Student: The target is the FAS1 domain of mouse Stabilin-1, with sequence: KKTVGQILASTEVFTRFETILENCGLPSILDGPGPFTVFAPSNEAVDSLRDGRLIYLFTAGLSKLQELVRYHIYNHGQLTVEKLISKGRVLTMANQVLTVNISEGGRILLGPGGIPVRRVDVPAANGVIHMLEGIL

The starting minibinder is: SLSEAELEEYRQRMRERFRAFLLEQAERLGISEEEIDELADMFAEYLRLNRFSARKMEHHFEFLKSQIRLPGLKVEDLYAFFETQFELARANQ

Predicted complex (target, then binder):
């Protein structure tokens, strides 16, 4: 069974996020013991940043990129969608709160931007992945 | 797995593909053939310093293409990206 890091590295829908993880300057932890909950944007979600914001973060904004990556990781447990909903708030690895809300249509929305979750509860050996439609 | 010689050959093919892509974008970016060659060389060095497998080279090529196609991207952003990535790769030695 693959770790979170292995799933992100081997799954075509996550190649943009994997590139970010690989080149942001943070040590790789997602193959470690965990358990982790990772909010992973799809390639479509990453590509939706049309203002050039992302490449700028690799240049002058590297510390901000690292904090953005950490905001997508919960390093204190495996939070299934049911646990996410019941908690309502998650303190991510960025030491920032990620709010969990539900839209009128029953979609899970994360953070102040209301980022929808497209796919929940992707299982990994050391955690769980939730696929996002945007970047938090 | 590929030998170092095979990886170097792959990197040179990726360099030429990136160069060809930059030629397609040259009018919009306002870059000369000299700048295109410089950026292509920087891309090849980026791939080498990170010791990317062929698969990773392809992913990073697709990533950069997606960013370069954005209307707000300027050539200075590309130079800055490669400079930053060179610094990161060397710091991890």
């Amino acid at each position: 069974k693959k770790t979170v890091g292995q799933i992100l590295a081997s799954t075509e829908v996550f190649t943009r996020f994997e590139t970010i993880l690989e080149n942001c300057g943070l040590p790789s932890i997602l193959d470690g013991p965990g358990p982790f909950t990772v909010f992973a944007p799809s390639n479509e979600a990453v590509d939706s940043l049309r203002d050039g914001r992302l490449i700028y973060l690799f240049t002058a904004g590297l510390s901000k990129l690292q904090e953005l990556v950490r905001y997508h990781i919960y390093n204190h447990g495996q939070l299934t969608v049911e646990k996410l909903i019941s908690k309502g708030r998650v303190l991510t690895m960025a030491n920032q709160v990620l709010t969990v809300n539900i839209s009128e249509g029953g979609r899970i929305l994360l953070g102040p931007g209301g980022i929808p979750v497209r796919r929940v509860d992707v299982p990994a050996a050391n955690g769980v992945i939730h696929m996002l439609e945007g970047i938090l | 797995s590929l030998s170092e010689a095979e990886l170097e050959e792959y990197r040179q093919r990726m360099r030429e593909r990136f160069r060809a892509f930059l030629l397609e974008q040259a009018e919009r970016l306002g870059i000369s053939e000299e700048e295109i060659d410089e950026l292509a060389d920087m891309f090849a060095e980026y791939l080498r310093l990170n010791r990317f497998s062929a698969r990773k080279m392809e992913h990073h090529f697709e990533f950069l293409k997606s960013q370069i196609r954005l209307p707000g991207l300027k050539v200075e952003d590309l130079y800055a990206f490669f400079e930053t990535q060179f610094e990161l790769a060397r710091a991890n030695q």

Tutor: All structures and effects on binding here are computed predictions, presumably reasonable guesses but not measurements.

Student: What happens when the binder takes p.Gln67Ser, p.Gln85Met and p.Asn92Arg together?

Tutor: Gln67 grazes target Leu54 and Ile55, Gln85 hydrogen-bonds to the backbone of target Asn23, and Asn92 has no steady partner. This variant is predicted to weaken binding, so the starting design remains our reference, the best so far. The binder cannot be placed reliably, and no single swap can be blamed.

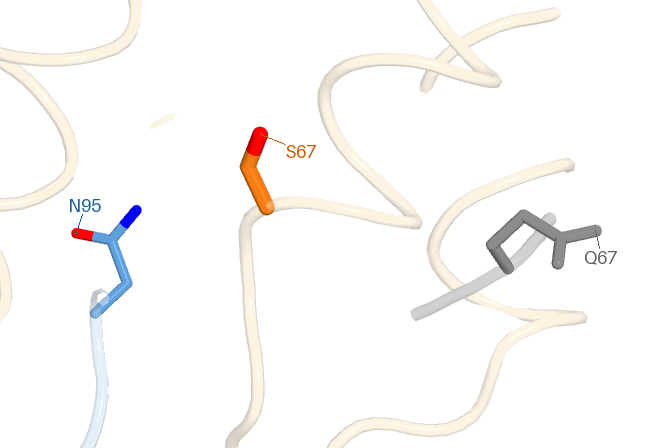
The p.Gln67Ser site near target Asn95, with the old binder overlaid on the new pose, the old side chain gray, the new orange and target residues blue. In every panel, a dashed line is a polar contact in that particular model; a bond that most other predictions lack is treated as absent in the text.

Student: And p.Ser66Thr and p.Gln67Asn with p.Gln85Met?

Tutor: Ser66 lightly touches target Arg16 and Asp47, and both glutamines start as before. Predicted affinity is lower, again without a trustworthy binding arrangement. Both variants share Met85, but neither isolates it.

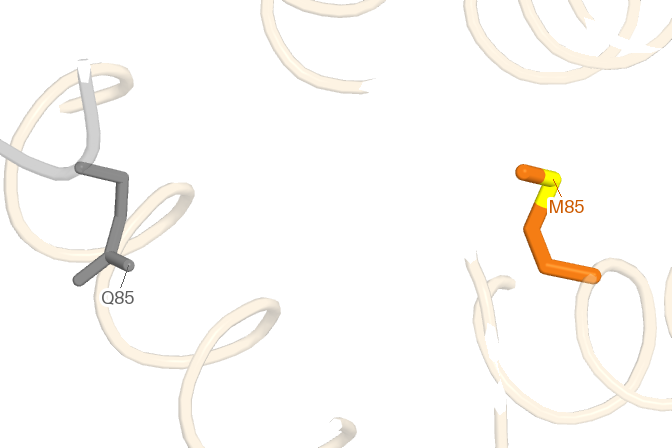
The p.Gln85Met site, with the old binder overlaid on the new pose.

Student: What about p.Arg55Tyr, p.His59Ser and p.Leu78Ile?

Tutor: In helix 3, Arg55 hydrogen-bonds to the backbone of target Ala9 and His59 rests against target Thr15. Leu78, in helix 4, brushes target Ile55. The combination is computed to be unfavorable. No convincing pose emerges, possibly because two neighboring contacts are disturbed at once.

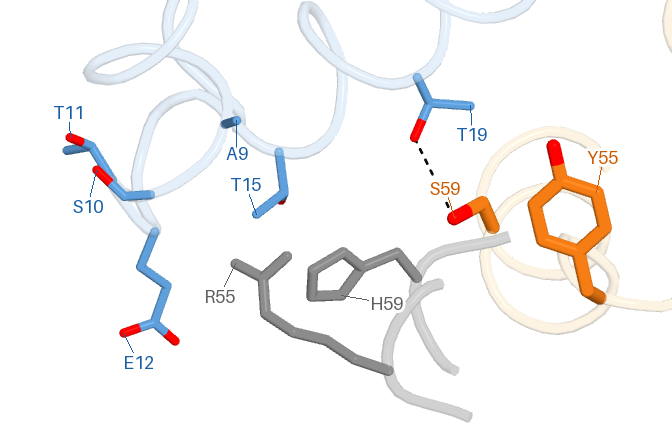
The p.Arg55Tyr and p.His59Ser sites with target Ala9, Glu12, Thr15 and Thr19.

Student: How do p.Leu70Lys, p.Leu73Val and p.Thr84Lys fare?

Tutor: Loop residues Leu70 and Leu73 lie against target Arg50 and Ile55 respectively, while Thr84 in helix 4 meets target Phe58 and Thr59. These swaps are predicted to stabilize the complex, and the variant becomes the reference. Lys70 hydrogen-bonds to the target backbone at Asp47 and Leu49 and leans on Leu49, while binder Gln67 settles against target Leu54. Val73 and Lys84 make only glancing contacts. Lysine's amine suits backbone carbonyls, but the three swaps' contributions cannot be separated here.

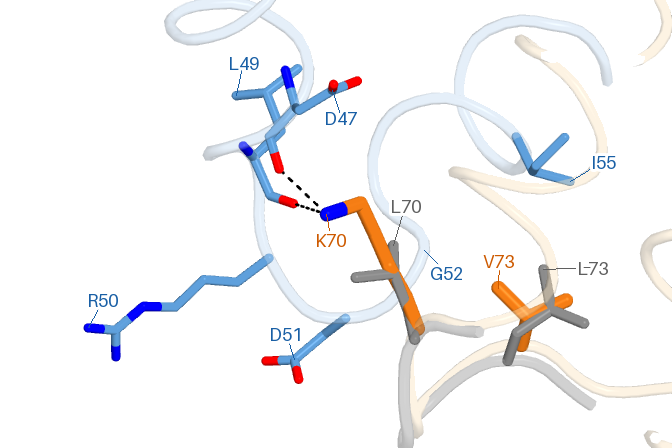
The p.Leu70Lys and p.Leu73Val sites with target Asp47, Leu49, Arg50, Gly52 and Ile55.

Student: What does p.Asp77Ile do?

Tutor: Asp77, in helix 4, only skims target Ile55 and Thr59. Predicted affinity is higher, so Ile77 is carried forward. It packs against target Ile55 and Tyr56, a hydrophobic patch that probably prefers a branched hydrocarbon to a carboxylate. Elsewhere, binder Tyr46 gains a hydrogen bond to target Asn23.

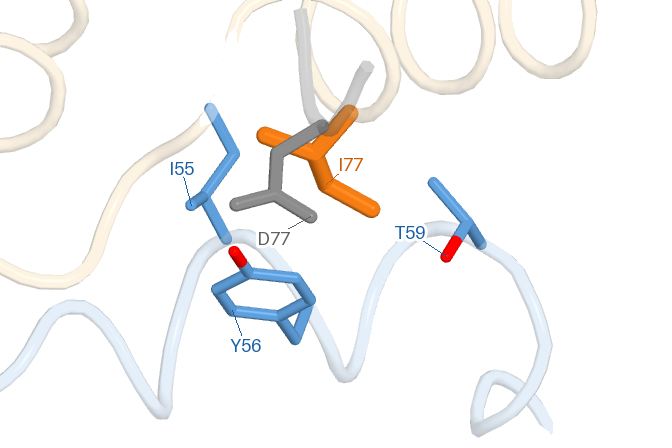
The p.Asp77Ile site with target Ile55, Tyr56 and Thr59.

Student: And p.Ala80Tyr, a turn along that helix?

Tutor: Ala80 sits against target Thr59. Predicted affinity is about the same, and the reference keeps alanine. Tyrosine contacts target Phe58 and Thr59 and hydrogen-bonds to the Phe58 backbone, but binder Phe63 loses target Leu54 and Phe58. Gains and losses may cancel.

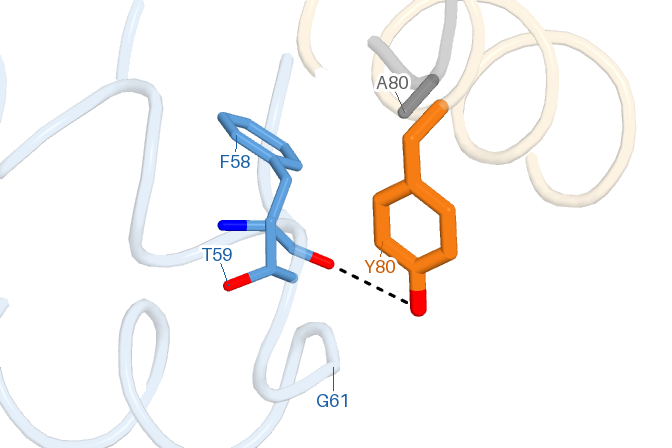
The p.Ala80Tyr site with target Phe58, Thr59 and Gly61.

Student: What comes of p.Phe63Ser?

Tutor: Phe63, in helix 3, nestles among target Arg16, Thr19, Leu54 and Phe58. The swap is predicted to weaken binding greatly. No reliable pose remains, presumably because small, polar serine cannot fill the space the ring occupies.

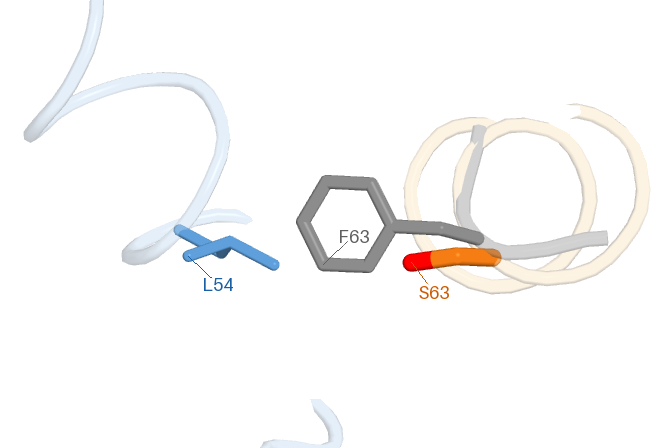
The p.Phe63Ser site near target Leu54, with the old binder overlaid on the new pose.

Student: What about p.Asn92Arg alone?

Tutor: Asn92, near the end of helix 4, has no lasting target contact. The predicted effect is slightly positive, and Arg92 joins the reference. It has no steady partner either. Binder Phe63 gains target Ile20 and binder Lys84 gains target Leu62, but the contacts offer no direct explanation.

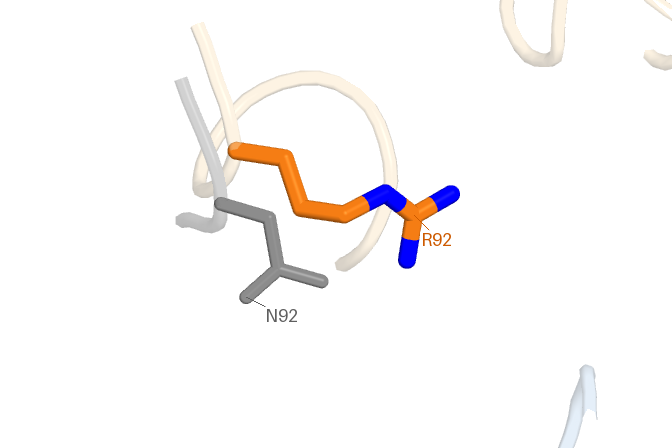
The p.Asn92Arg site, with no target residue close enough to draw.

Student: And p.Gln85Met alone?

Tutor: Gln85, in helix 4, touches target Asn23 and hydrogen-bonds to its backbone. The swap is computed to be roughly neutral, so glutamine stays. Methionine lies against target Asn23 and Phe58, while binder Ile77 loses target Ile55. The new nonpolar contact may offset the losses, including the hydrogen bond.

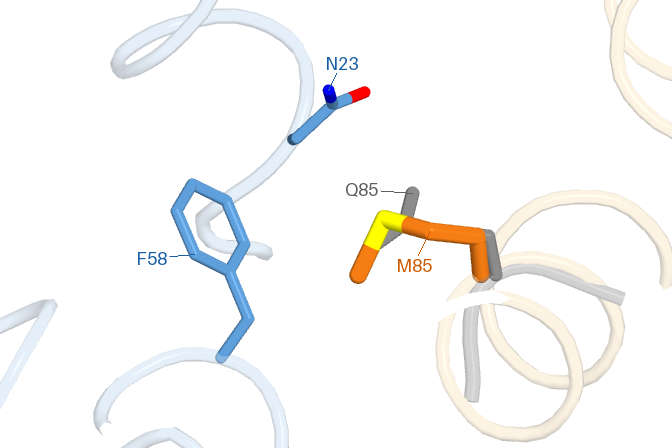
The p.Gln85Met site with target Asn23 and Phe58.

Student: How does p.Phe63Trp turn out?

Tutor: Phe63 now contacts target Arg16, Thr19, Ile20, Leu54 and Phe58. Tryptophan is predicted to destabilize the complex severely. The binder finds no dependable placement, suggesting that the larger ring does not fit. Taken with serine, this points to a site selective for size and shape.

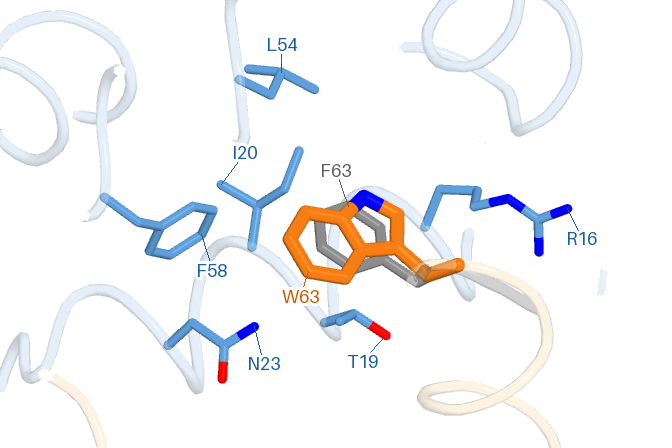
The p.Phe63Trp site with target Arg16, Thr19, Ile20, Leu54 and Phe58.

Student: What about p.Leu64Ile?

Tutor: Leu64, in helix 3, just reaches target Ile55. Predicted affinity is slightly lower. Isoleucine makes no steady contact, and the links from binder Lys56 to target Glu18 and binder Ser66 to target Asp47 disappear. Branching nearer the backbone may nudge the helix.

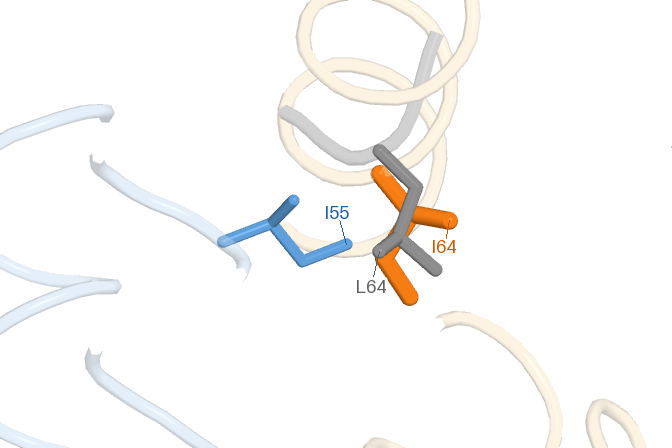
The p.Leu64Ile site with target Ile55.

Student: What happens with p.Ile77Asp?

Tutor: Ile77 covers target Ile55 and Tyr56. Restoring aspartate is computed to be strongly unfavorable. It still meets target Ile55 but loses Tyr56, and salt bridges to target Glu12 and Glu18 vanish. The reversal supports the idea that this patch prefers a hydrophobic partner.

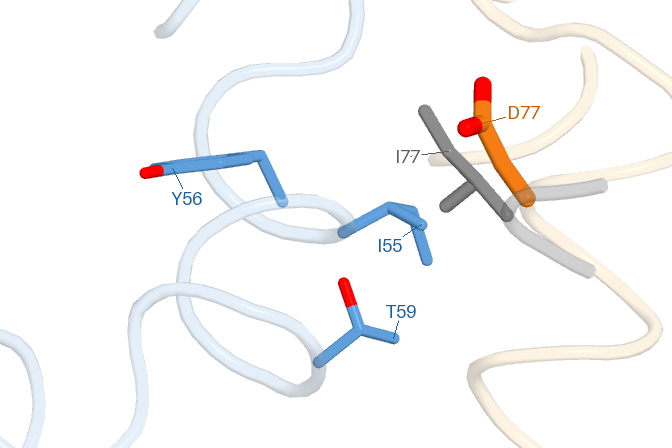
The p.Ile77Asp site with target Ile55, Tyr56 and Thr59.

Student: And p.Leu49Ala, p.Ser66Asn and p.Gln67Ser together?

Tutor: Binder Leu49, in helix 2, has no steady target contact. In helix 3, Ser66 hydrogen-bonds to target Asp47, and Gln67 rests on target Leu54 and Ile55. Predicted affinity hardly moves, and the reference stands. Ala49 stays uninvolved, Asn66 loses the hydrogen bond, and Ser67 keeps only Ile55. The lost contacts appear dispensable in this combination.

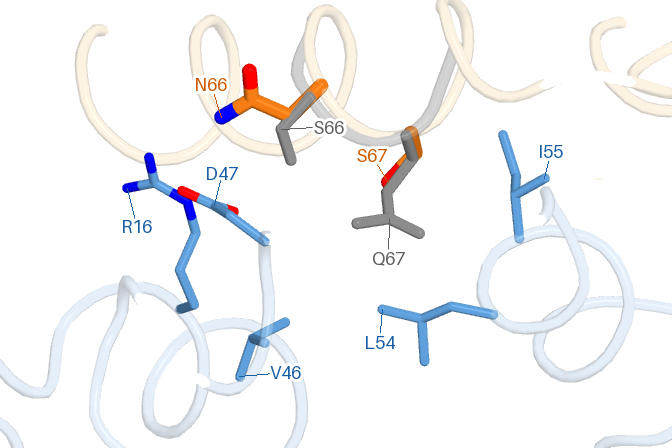
The p.Ser66Asn and p.Gln67Ser sites with target Arg16, Asp47, Leu54 and Ile55.

Student: What does p.Lys56Ser do?

Tutor: Lys56, in helix 3, forms salt bridges with target Glu18 and Glu22. The predicted effect is negative. Serine merely brushes Glu22, probably lacking both the reach and the charge to engage this acidic pair.

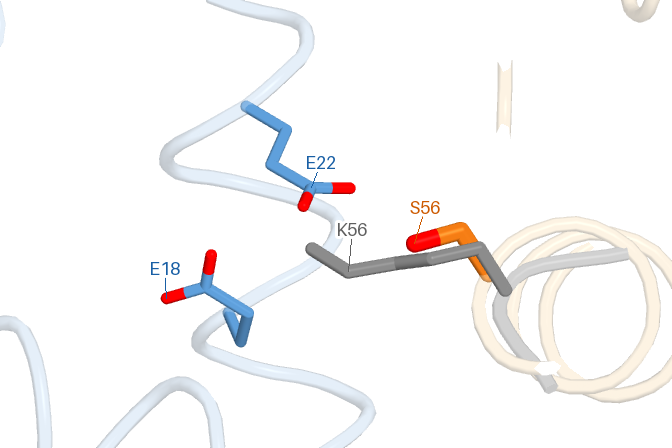
The p.Lys56Ser site with target Glu18 and Glu22.

Student: How about p.His59Ala, p.Gln67Met and p.Leu78Val?

Tutor: His59 hydrogen-bonds to target Glu12 and touches Thr15, Gln67 meets target Leu54 and Ile55, and Leu78 grazes that same isoleucine. Binding is predicted to be essentially unchanged, so none is kept. Met67 preserves glutamine's packing, Ala59 makes only faint contacts, and Val78 has no steady ones. New contacts, including a hydrogen bond from binder Lys70 to the backbone of target Val46, may compensate.

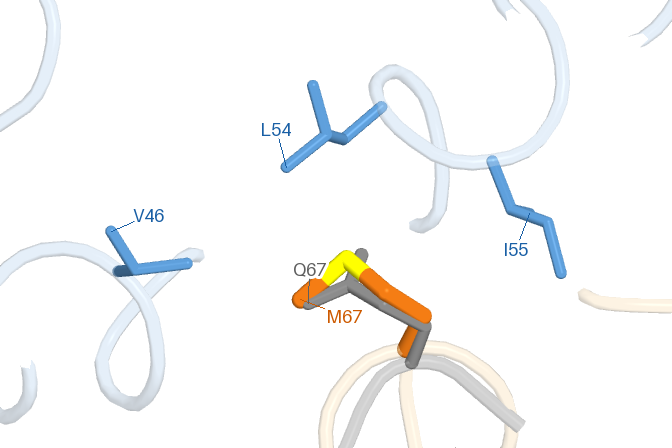
The p.Gln67Met site with target Val46, Leu54 and Ile55.

Student: What comes of p.Lys70Tyr?

Tutor: Lys70 hydrogen-bonds to the target backbone at Asp47 and Leu49 and lies along Leu49, Asp51 and Gly52. Predicted affinity is far lower. Tyrosine keeps the Asp47 bond and contacts target Arg50, Asp51 and Gly52, but loses Leu49. Binder Phe63 also loses target Arg16 and Ile20, so the rigid ring may shift the binder where flexible lysine adapts to the loop.

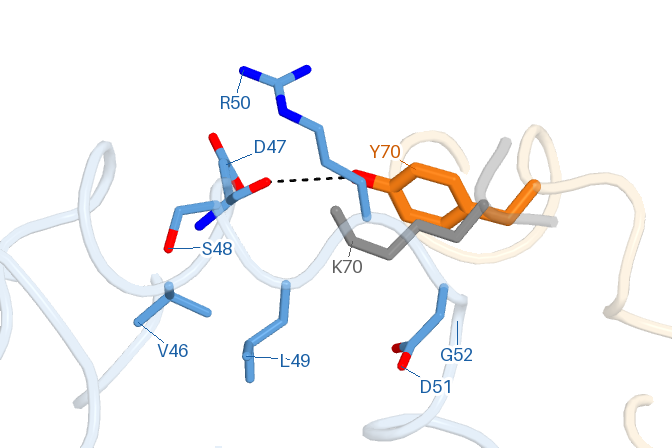
The p.Lys70Tyr site with target residues Val46 through Gly52.

Student: And p.His59Gln?

Tutor: His59 again starts with its bond to target Glu12 and its contact with Thr15. The predicted effect is about neutral, and histidine stays. Glutamine keeps Thr15 and hydrogen-bonds to target Thr19 and Glu22 instead, apparently an even trade.

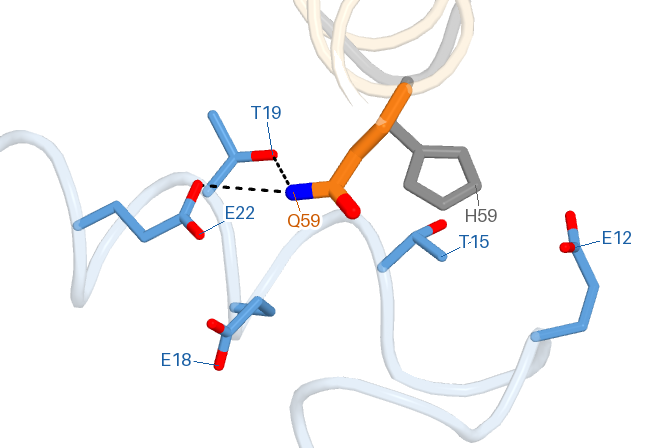
The p.His59Gln site with target Glu12, Thr15, Thr19 and Glu22.

Student: Which design is best overall?

Tutor: It is the reference carrying p.Leu70Lys, p.Leu73Val, p.Asp77Ile, p.Thr84Lys and p.Asn92Arg. Its predicted affinity is far higher than the starting design's, with moderate confidence in the modelled interface. Its sequence is: SLSEAELEEYRQRMRERFRAFLLEQAERLGISEEEIDELADMFAEYLRLNRFSARKMEHHFEFLKSQIRKPGVKVEILYAFFEKQFELARARQ

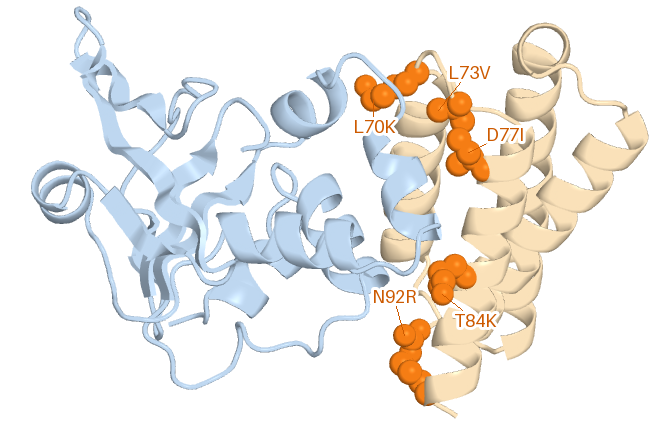
The whole final complex, with the target pale blue, the binder pale orange and changed side chains as orange spheres.

Student: What does this target want from a binder?

Tutor: The predictions favor a fitted hydrophobic center. Binder Phe63 sits among target Arg16, Thr19, Ile20, Leu54 and Phe58, while binder Ile77 covers target Ile55 and Tyr56. Flanking this center, they favor long, positive side chains: binder Lys56 for target Glu18 and Glu22, and binder Lys70 for the target backbone at Asp47 and Leu49.

Binder positions 59, 66, 67, 80 and 85 look more tolerant, though some of that evidence comes from combined swaps, and several changes tolerated later appear in unfavorable variants of the starting design. Extra contacts alone do not ensure higher predicted affinity. Above all, the predictions argue against a much smaller or larger residue at binder position 63, aspartate at 77, tyrosine at 70, and a short, uncharged side chain at 56.